# Side-chain swaps in a minibinder against DarP

Target, the dual-action ribosomal maturation protein DarP from Solimonas: MLSFRPIMRRRKDPDFNPDEFYAGPSKSQVKRDMLGLQEMGTALGELPQERLDALEMDERLREAFVELKRLKNGEARRRHMQFIGKLLRDEDPEPFQRALADYKQGQTRAVQTLQELERWRQRLLADDKGLAAWLEAYPASDTPAFRKLVERARHELADDEEHGRGGSKGPYYRELFQAVREVLQKKDG

Starting minibinder, 67 residues: SMSPEEMRRAIEILDDLIDILKQIFDEIKNSNMPFEEKNKMFDIILEIIFILEDLANELDKELRASQ

A model of the two together, with the target as the first chain:
């Protein structure tokens, strides 16, 4: 079977650097590009091994990621990250960028879920602008029961503050969190 | 069956636990823990928070019905 793969396999020759051979970008542009590659290399090094194993990469680059995990903070680690950035110049960055985005989305989803729930409850309790924003985003939740729950939670919070029970949360405050969570968890369904 | 006072005490304990778990969640978010370990802990802690919130909410409903 004949395969057409001319240029990309030759880059493994240690004496050939295509960026050096061709008139490359300016010194300032090279510095900016290397900083981005170092940042990508650092992020890739933090991926689980299973995800790194799924990525196609040159064997030297793979070995460099293994070594990076053994290095502590300090100058040796910094120099090794620069080396990884250099090796990444020979790779197509898009599969790496996609893998990082996919992994980050998983982590940020849990963090964003909790933050979004807390933020929405706070906004709903604060004023009618928050309620209007919520109902615009989630119109199916516009029911008399939900509106009454928000009203009751607001009155509960005000009553607790007036009677020096600040810091304790009442049942309507908790029920509002559950109601918001149920709406947000069902938005894909 | 739990008395109203036992339910109120359980709710207070659950609220304290939820607050502690939220604080731990934030501390992990800002820590130097490896990305994979953070991600596993976030999923576990969030699930526990939701379970405790649901339990506290059920106890609140039972307490209101008993009064």
């Amino acid at each position: 079977m004949l395969s057409f793969r001319p240029i990309m396999r030759r880059r493994k020759d240690p004496d050939f650097n295509p960026d050096e051979f061709y008139a490359g970008p300016s010194k300032s542009q090279v510095k900016r590009d290397m900083l981005g590659l170092q940042e990508m290399g650092t992020a890739l090094g933090e991926l689980p091994q299973e995800r790194l194993d799924a990525l196609e990469m040159d064997e030297r680059l793979r070995e460099a990621f293994v070594e990076l995990k053994r290095l502590k903070n300090g100058e040796a680690r910094r120099r090794h990250m620069q080396f990884i950035g250099k090796l990444l110049r020979d790779e197509d960055p898009e599969p790496f960028q996609r893998a990082l985005a996919d992994y980050k989305q998983g982590q940020t989803r849990a963090v964003q879920t909790l933050q979004e729930l807390e933020r929405w409850r706070q906004r709903l309790l604060a004023d009618d602008k928050g309620l209007a924003a919520w109902l615009e985003a989630y119109p199916a939740s516009d029911t008399p029961a939900f509106r009454k729950l928000v009203e009751r939670a607001r009155h509960e919070l005000a009553d607790d503050e007036e009677h020096g029970r600040g810091g304790s949360k009442g049942p309507y405050y908790r029920e509002l969190f559950q109601a918001v969570r149920e709406v947000l968890q069902k938005k894909d369904g | 069956s739990m008395s109203p006072e036992e339910m109120r005490r359980a709710i207070e304990i659950l609220d304290d636990l939820i607050d502690i778990l939220k604080q731990i969640f934030d501390e992990i978010k800002n820590s130097n823990m490896p990305f994979e370990e953070k991600n596993k802990m976030f999923d576990i802690i969030l699930e526990i928070i939701f379970i405790l919130e649901d339990l506290a909410n059920e106890l609140d409903k039972e307490l209101r019905a008993s009064q």

The site was largely helical, with a nonpolar strip (target A110, V111, L114, L117 and F177) bordered by charged side chains (target E118, R174, E175 and R181). Binder helix 2 supplied most of the contacts and helix 1 the rest. All structures and binding effects described here, however plausible, were computed rather than measured.

A script chose the swaps, which always refer to binder positions. Each candidate was built from and compared with the incumbent, the best design at that point.

## The binder's amino terminus and the interface rim

M7->K left the binder about as sticky toward the target as before, according to the prediction. Neither side chain made a lasting target contact from this early position in helix 1, and the swap was not kept.

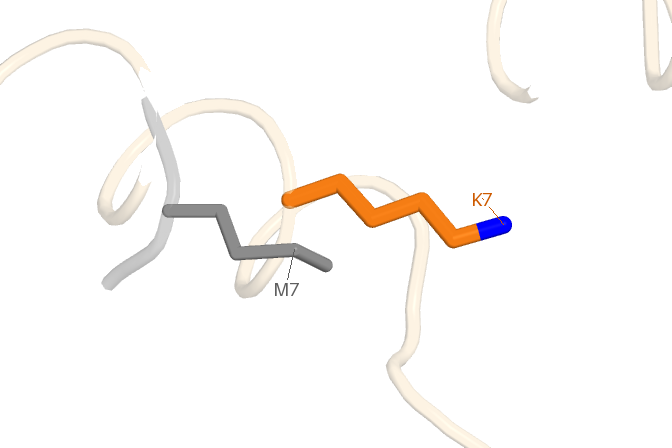
M7->K, with the old side chain gray and the new one orange; target residues, blue in the close-ups, were too distant to be drawn here. In every panel, a dashed line is a polar contact in that particular model; only those that persist from model to model count as bonds in the text.

For predicted binding, E36->I/F42->K was harmful. Position 36 of helix 2 moved from target P48 to target E46 and Y103, while the lysine gave up the phenylalanine's packing against target Q107 and V111. The binder also shifted, and the cost could not be assigned to either swap.

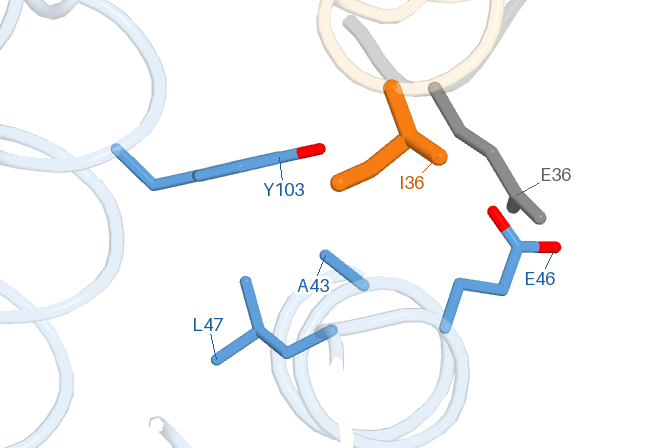
E36->I beside target A43, E46, L47 and Y103.

Modelled engagement of the target by the K22->Q/E36->M candidate waned. In helix 1, glutamine only grazed target E118, with which the lysine had formed a salt bridge. The methionine rested against target L47 and Y103 instead of P48. Both nonpolar replacements of binder E36 had thus accompanied a decline, though neither was tested alone.

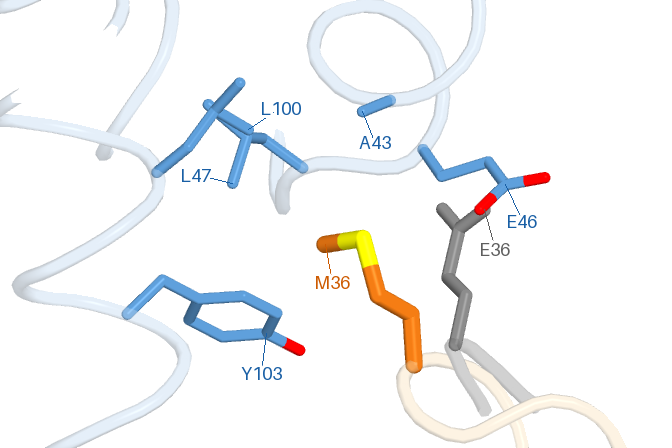
E36->M with target A43, E46, L47, L100 and Y103.

## The nonpolar strip and its charged borders

The call for F35->W/F50->D was that predicted binding was sharply down. In helix 2, F35 had lain against target Y103, K104 and Q107, and F50 against target L117, F177 and R181. The candidate could not be placed reliably, so its contacts were unknown. A carboxylate is costly to bury among nonpolar groups, which made the aspartate a plausible cause, but the bulkier tryptophan may have contributed.

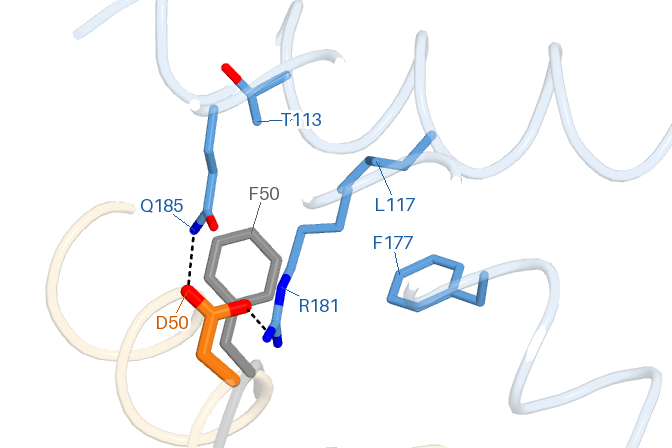
F50->D with target T113, L117, F177, R181 and Q185.

K22->A rendered the modelled binder far less sticky toward the target. The lysine had paired with target E118 while sitting near the like charge of target R121; with alanine, no dependable binding arrangement emerged. Alanine removed both a charge and a long side chain, so this result did not establish that the salt bridge itself was needed.

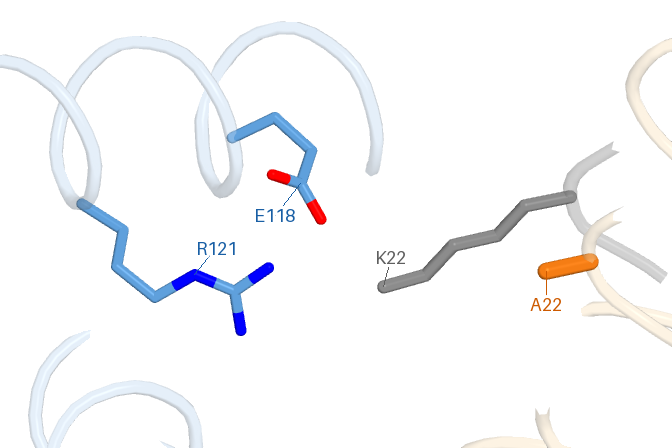
K22->A with target E118 and R121.

For computed binding, L46->D/D54->N was very harmful. In the middle of helix 2, L46 had nestled among target A110, T113 and L114, while D54 had hydrogen-bonded to target Q178 and paired with R181. The new complex was too uncertain to interpret. Introducing charge on the nonpolar strip was a likely liability, although its effect could not be separated from neutralizing position 54.

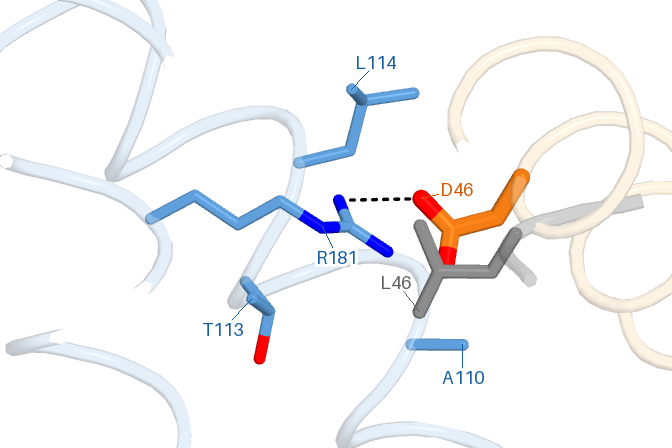
L46->D with target A110, T113, L114 and R181.

## Around target Q107 and T108

Predicted engagement by the K29->Q/F42->S candidate intensified, and it became the incumbent. In helix 1, glutamine retained the lysine's contact with target V111 and added packing and a hydrogen bond to target T108. In helix 2, the small serine also met T108, replacing the ring's contacts with target Q107 and V111. Binder N39 gained a hydrogen bond to the backbone of target R109. Neutral polar groups seemed to suit this loop region, but the credit belonged to the pair.

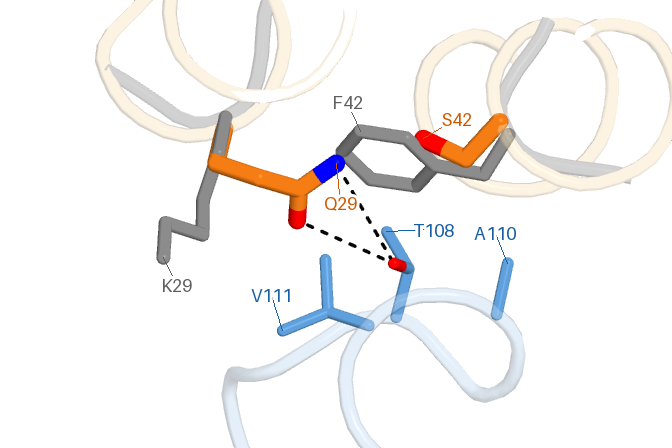
K29->Q/F42->S with target T108, A110 and V111.

For F35->W/D54->V, expected binding was far down. Binder F35 had rested on target Q107 and T108, whereas tryptophan only skimmed G106 and Q107. Valine could reproduce neither the aspartate's hydrogen bond to target Q178 nor its salt bridge with R181, and binder N57 also lost its bond to Q178. Either loosened region could have mattered.

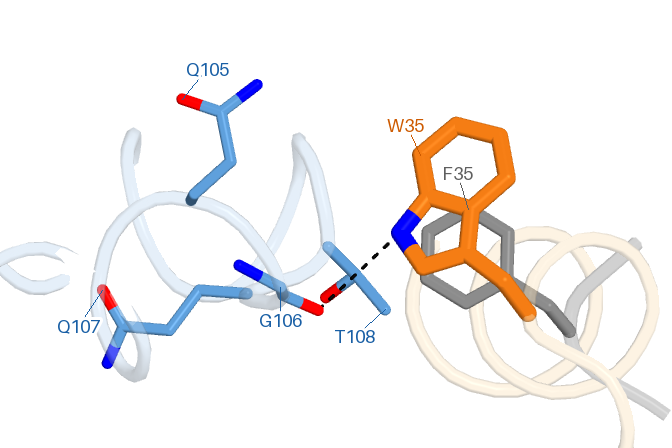
F35->W beside target Q105, G106, Q107 and T108.

## The middle of helix 2

L46->T made the binder much less sticky in the prediction. Threonine still reached target A110 and L114 but touched V111 in place of T113. The binder shifted, taking its F25 off target A110 and L114 and breaking the bond between its Q29 and target T108. A shorter, more polar side chain apparently seated the helix less well.

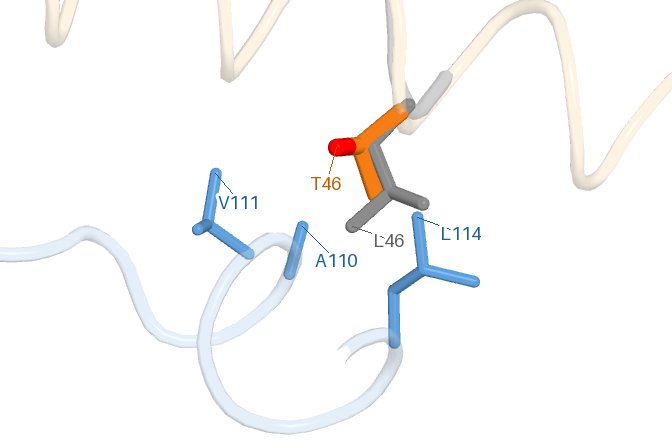
L46->T with target A110, V111 and L114.

For modelled binding, L46->I was harmful, though less so than threonine. Isoleucine likewise exchanged target T113 for V111, the binder moved, and its Q29 again lost the hydrogen bond. Since isoleucine matches leucine in size and nonpolar character, branching next to the backbone was probably the difficulty.

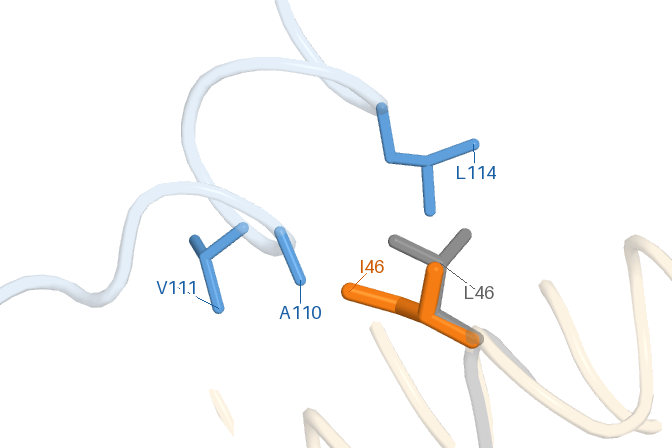
L46->I with target A110, V111 and L114.

## Contacts along both helices

Computed engagement by the D15->Y/D54->A candidate persisted essentially unchanged, and the incumbent stayed. In helix 1, tyrosine replaced a salt bridge to target R174 with packing and a hydrogen bond. Alanine gave up the polar bonds to target Q178 and R181. Either those bonds were dispensable or the new contacts offset their loss.

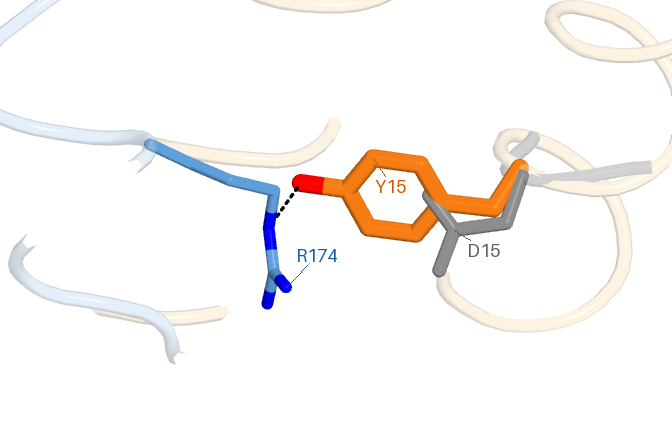
D15->Y beside target R174.

The verdict on F25->Y was that predicted binding fell steeply. This helix 1 ring had lain across target A110, V111 and L114, and the candidate had no trustworthy placement. Tyrosine adds only a hydroxyl, which presumably found no room or no polar partner on that surface.

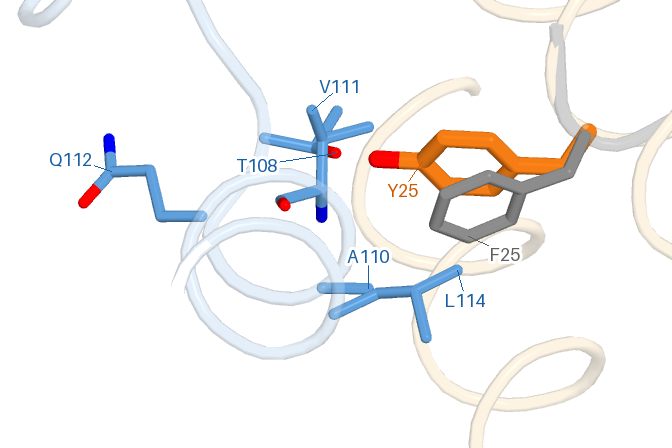
F25->Y with target T108, A110, V111, Q112 and L114.

F35->L/R64->A was predicted to render the binder far less sticky. At one end of helix 2, leucine merely brushed target Q107, where the ring had covered Q107 and T108. At the other, alanine lost the arginine's salt bridge to target E175 and its packing against P171 and Y172. With both ends altered, neither swap could be singled out.

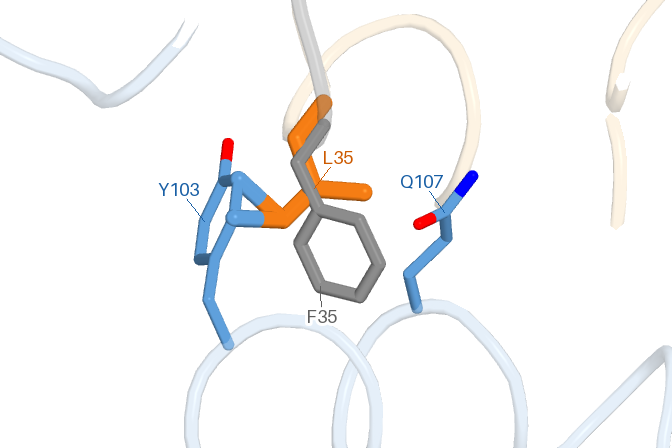
F35->L with target Y103 and Q107.

For expected binding, L46->V/D60->T was detrimental. Valine traded target T113 for V111 and the binder shifted, as with the other beta-branched residues at position 46. Threonine kept contact with target P171 but replaced the salt bridge to R174 with a hydrogen bond and packing. The recurring shift suggested a shape preference at position 46, without excluding a cost at 60.

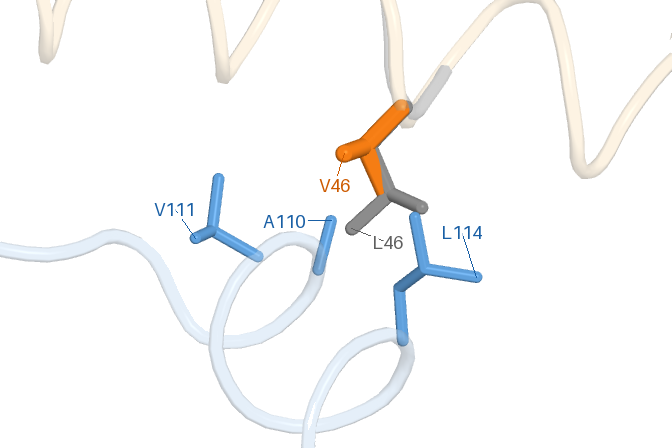
L46->V with target A110, V111 and L114.

Modelled engagement by the N39->A candidate held about steady, and the swap was not carried forward. Alanine still touched target T108 but lost the asparagine's hydrogen bond to the backbone of target R109. That bond appeared to contribute little on balance, perhaps because water could satisfy the same groups.

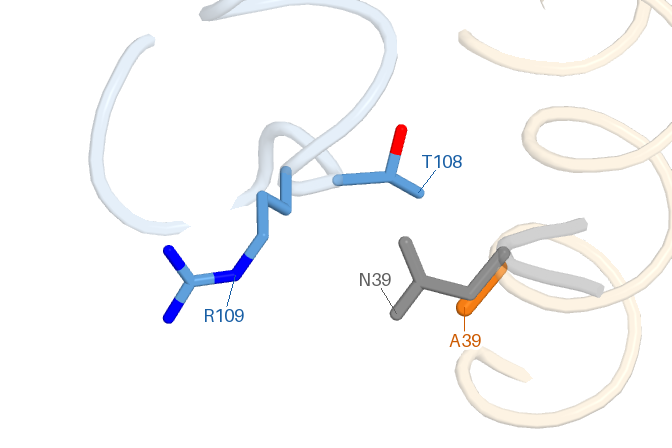
N39->A beside target T108 and R109.

## Around target E118 and R174

For K22->E, predicted binding was up, and this candidate became the incumbent. Glutamate lost the salt bridge to target E118 and made no persistent contact of its own. Elsewhere, binder K38, F50 and N57 gained packing against target T108, L114 and Q178, respectively. The salt bridge was evidently not essential, but the local contacts did not explain why glutamate helped when alanine had hurt so much.

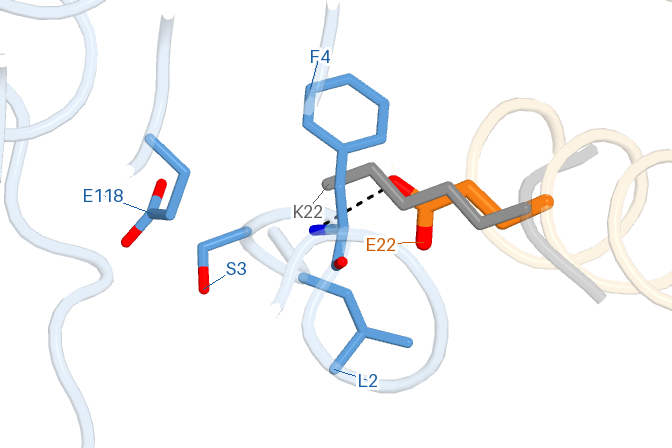
K22->E with target L2, S3, F4 and E118.

E22->K/A56->M rendered the binder stickier in the prediction, and both swaps were kept. The restored lysine paired with target E118 and lay against L114. In helix 2, methionine packed against target R174, as alanine had. Binder D15 switched from target R174 to K169, and binder S42 gained a hydrogen bond to target T108 as Q29 lost its own. This candidate differed from the earlier K29->Q/F42->S incumbent only by A56->M, which pointed to a benefit from methionine, possibly through fuller coverage of the arginine's aliphatic stem.

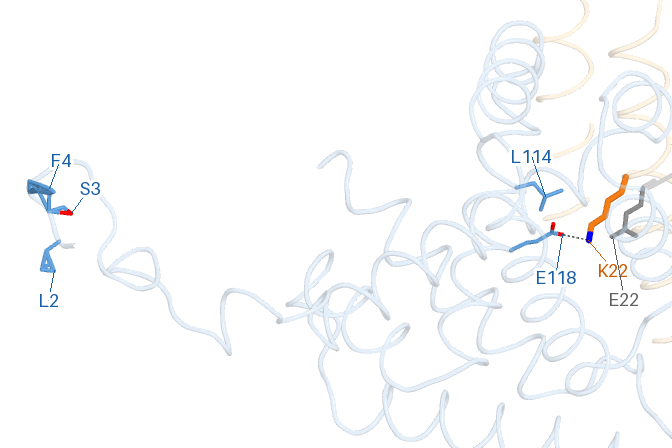
E22->K with target L2, S3, F4, L114 and E118.

## The whole interface

The best design overall carried K29->Q/F42->S/A56->M. It was predicted to bind far better than the starting design, with a confidently modelled interface.

Final sequence: SMSPEEMRRAIEILDDLIDILKQIFDEIQNSNMPFEEKNKMSDIILEIIFILEDLMNELDKELRASQ

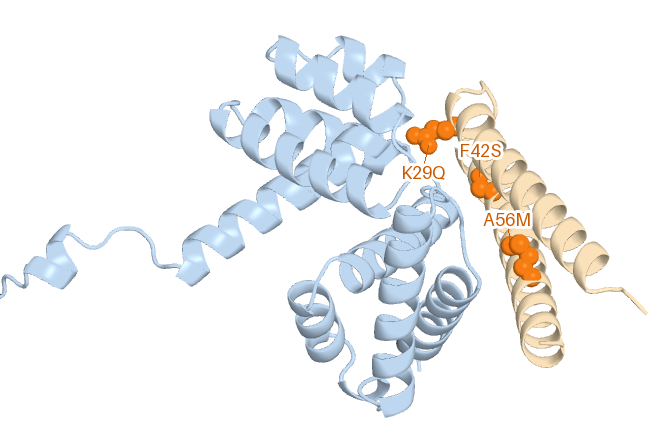
The final complex, with the target pale blue, the binder pale orange and side chains that differ from the start as orange spheres.

The predictions favored a closely fitted nonpolar center: binder F25 against target V111, binder L46 among target A110, T113 and L114, and binder F50 against target L117 and F177. Single swaps supported the first two, whereas F50, like F35 beside the target loop, was changed only in combination. Near target Q107 and T108, they favored the neutral polar pair of binder Q29 and S42, and beside target R174, methionine at position 56. Binder D54, D60 and R64 remained opposite complementary charges, although their individual worth was unresolved.

The predictions argued against a ring hydroxyl at binder position 25, beta-branching at 46 and alanine at 22, where lysine and glutamate were both accommodated. On the weaker evidence of paired swaps, they also disfavored aspartate at 46 or 50, nonpolar replacements of E36, and tryptophan or leucine in place of F35.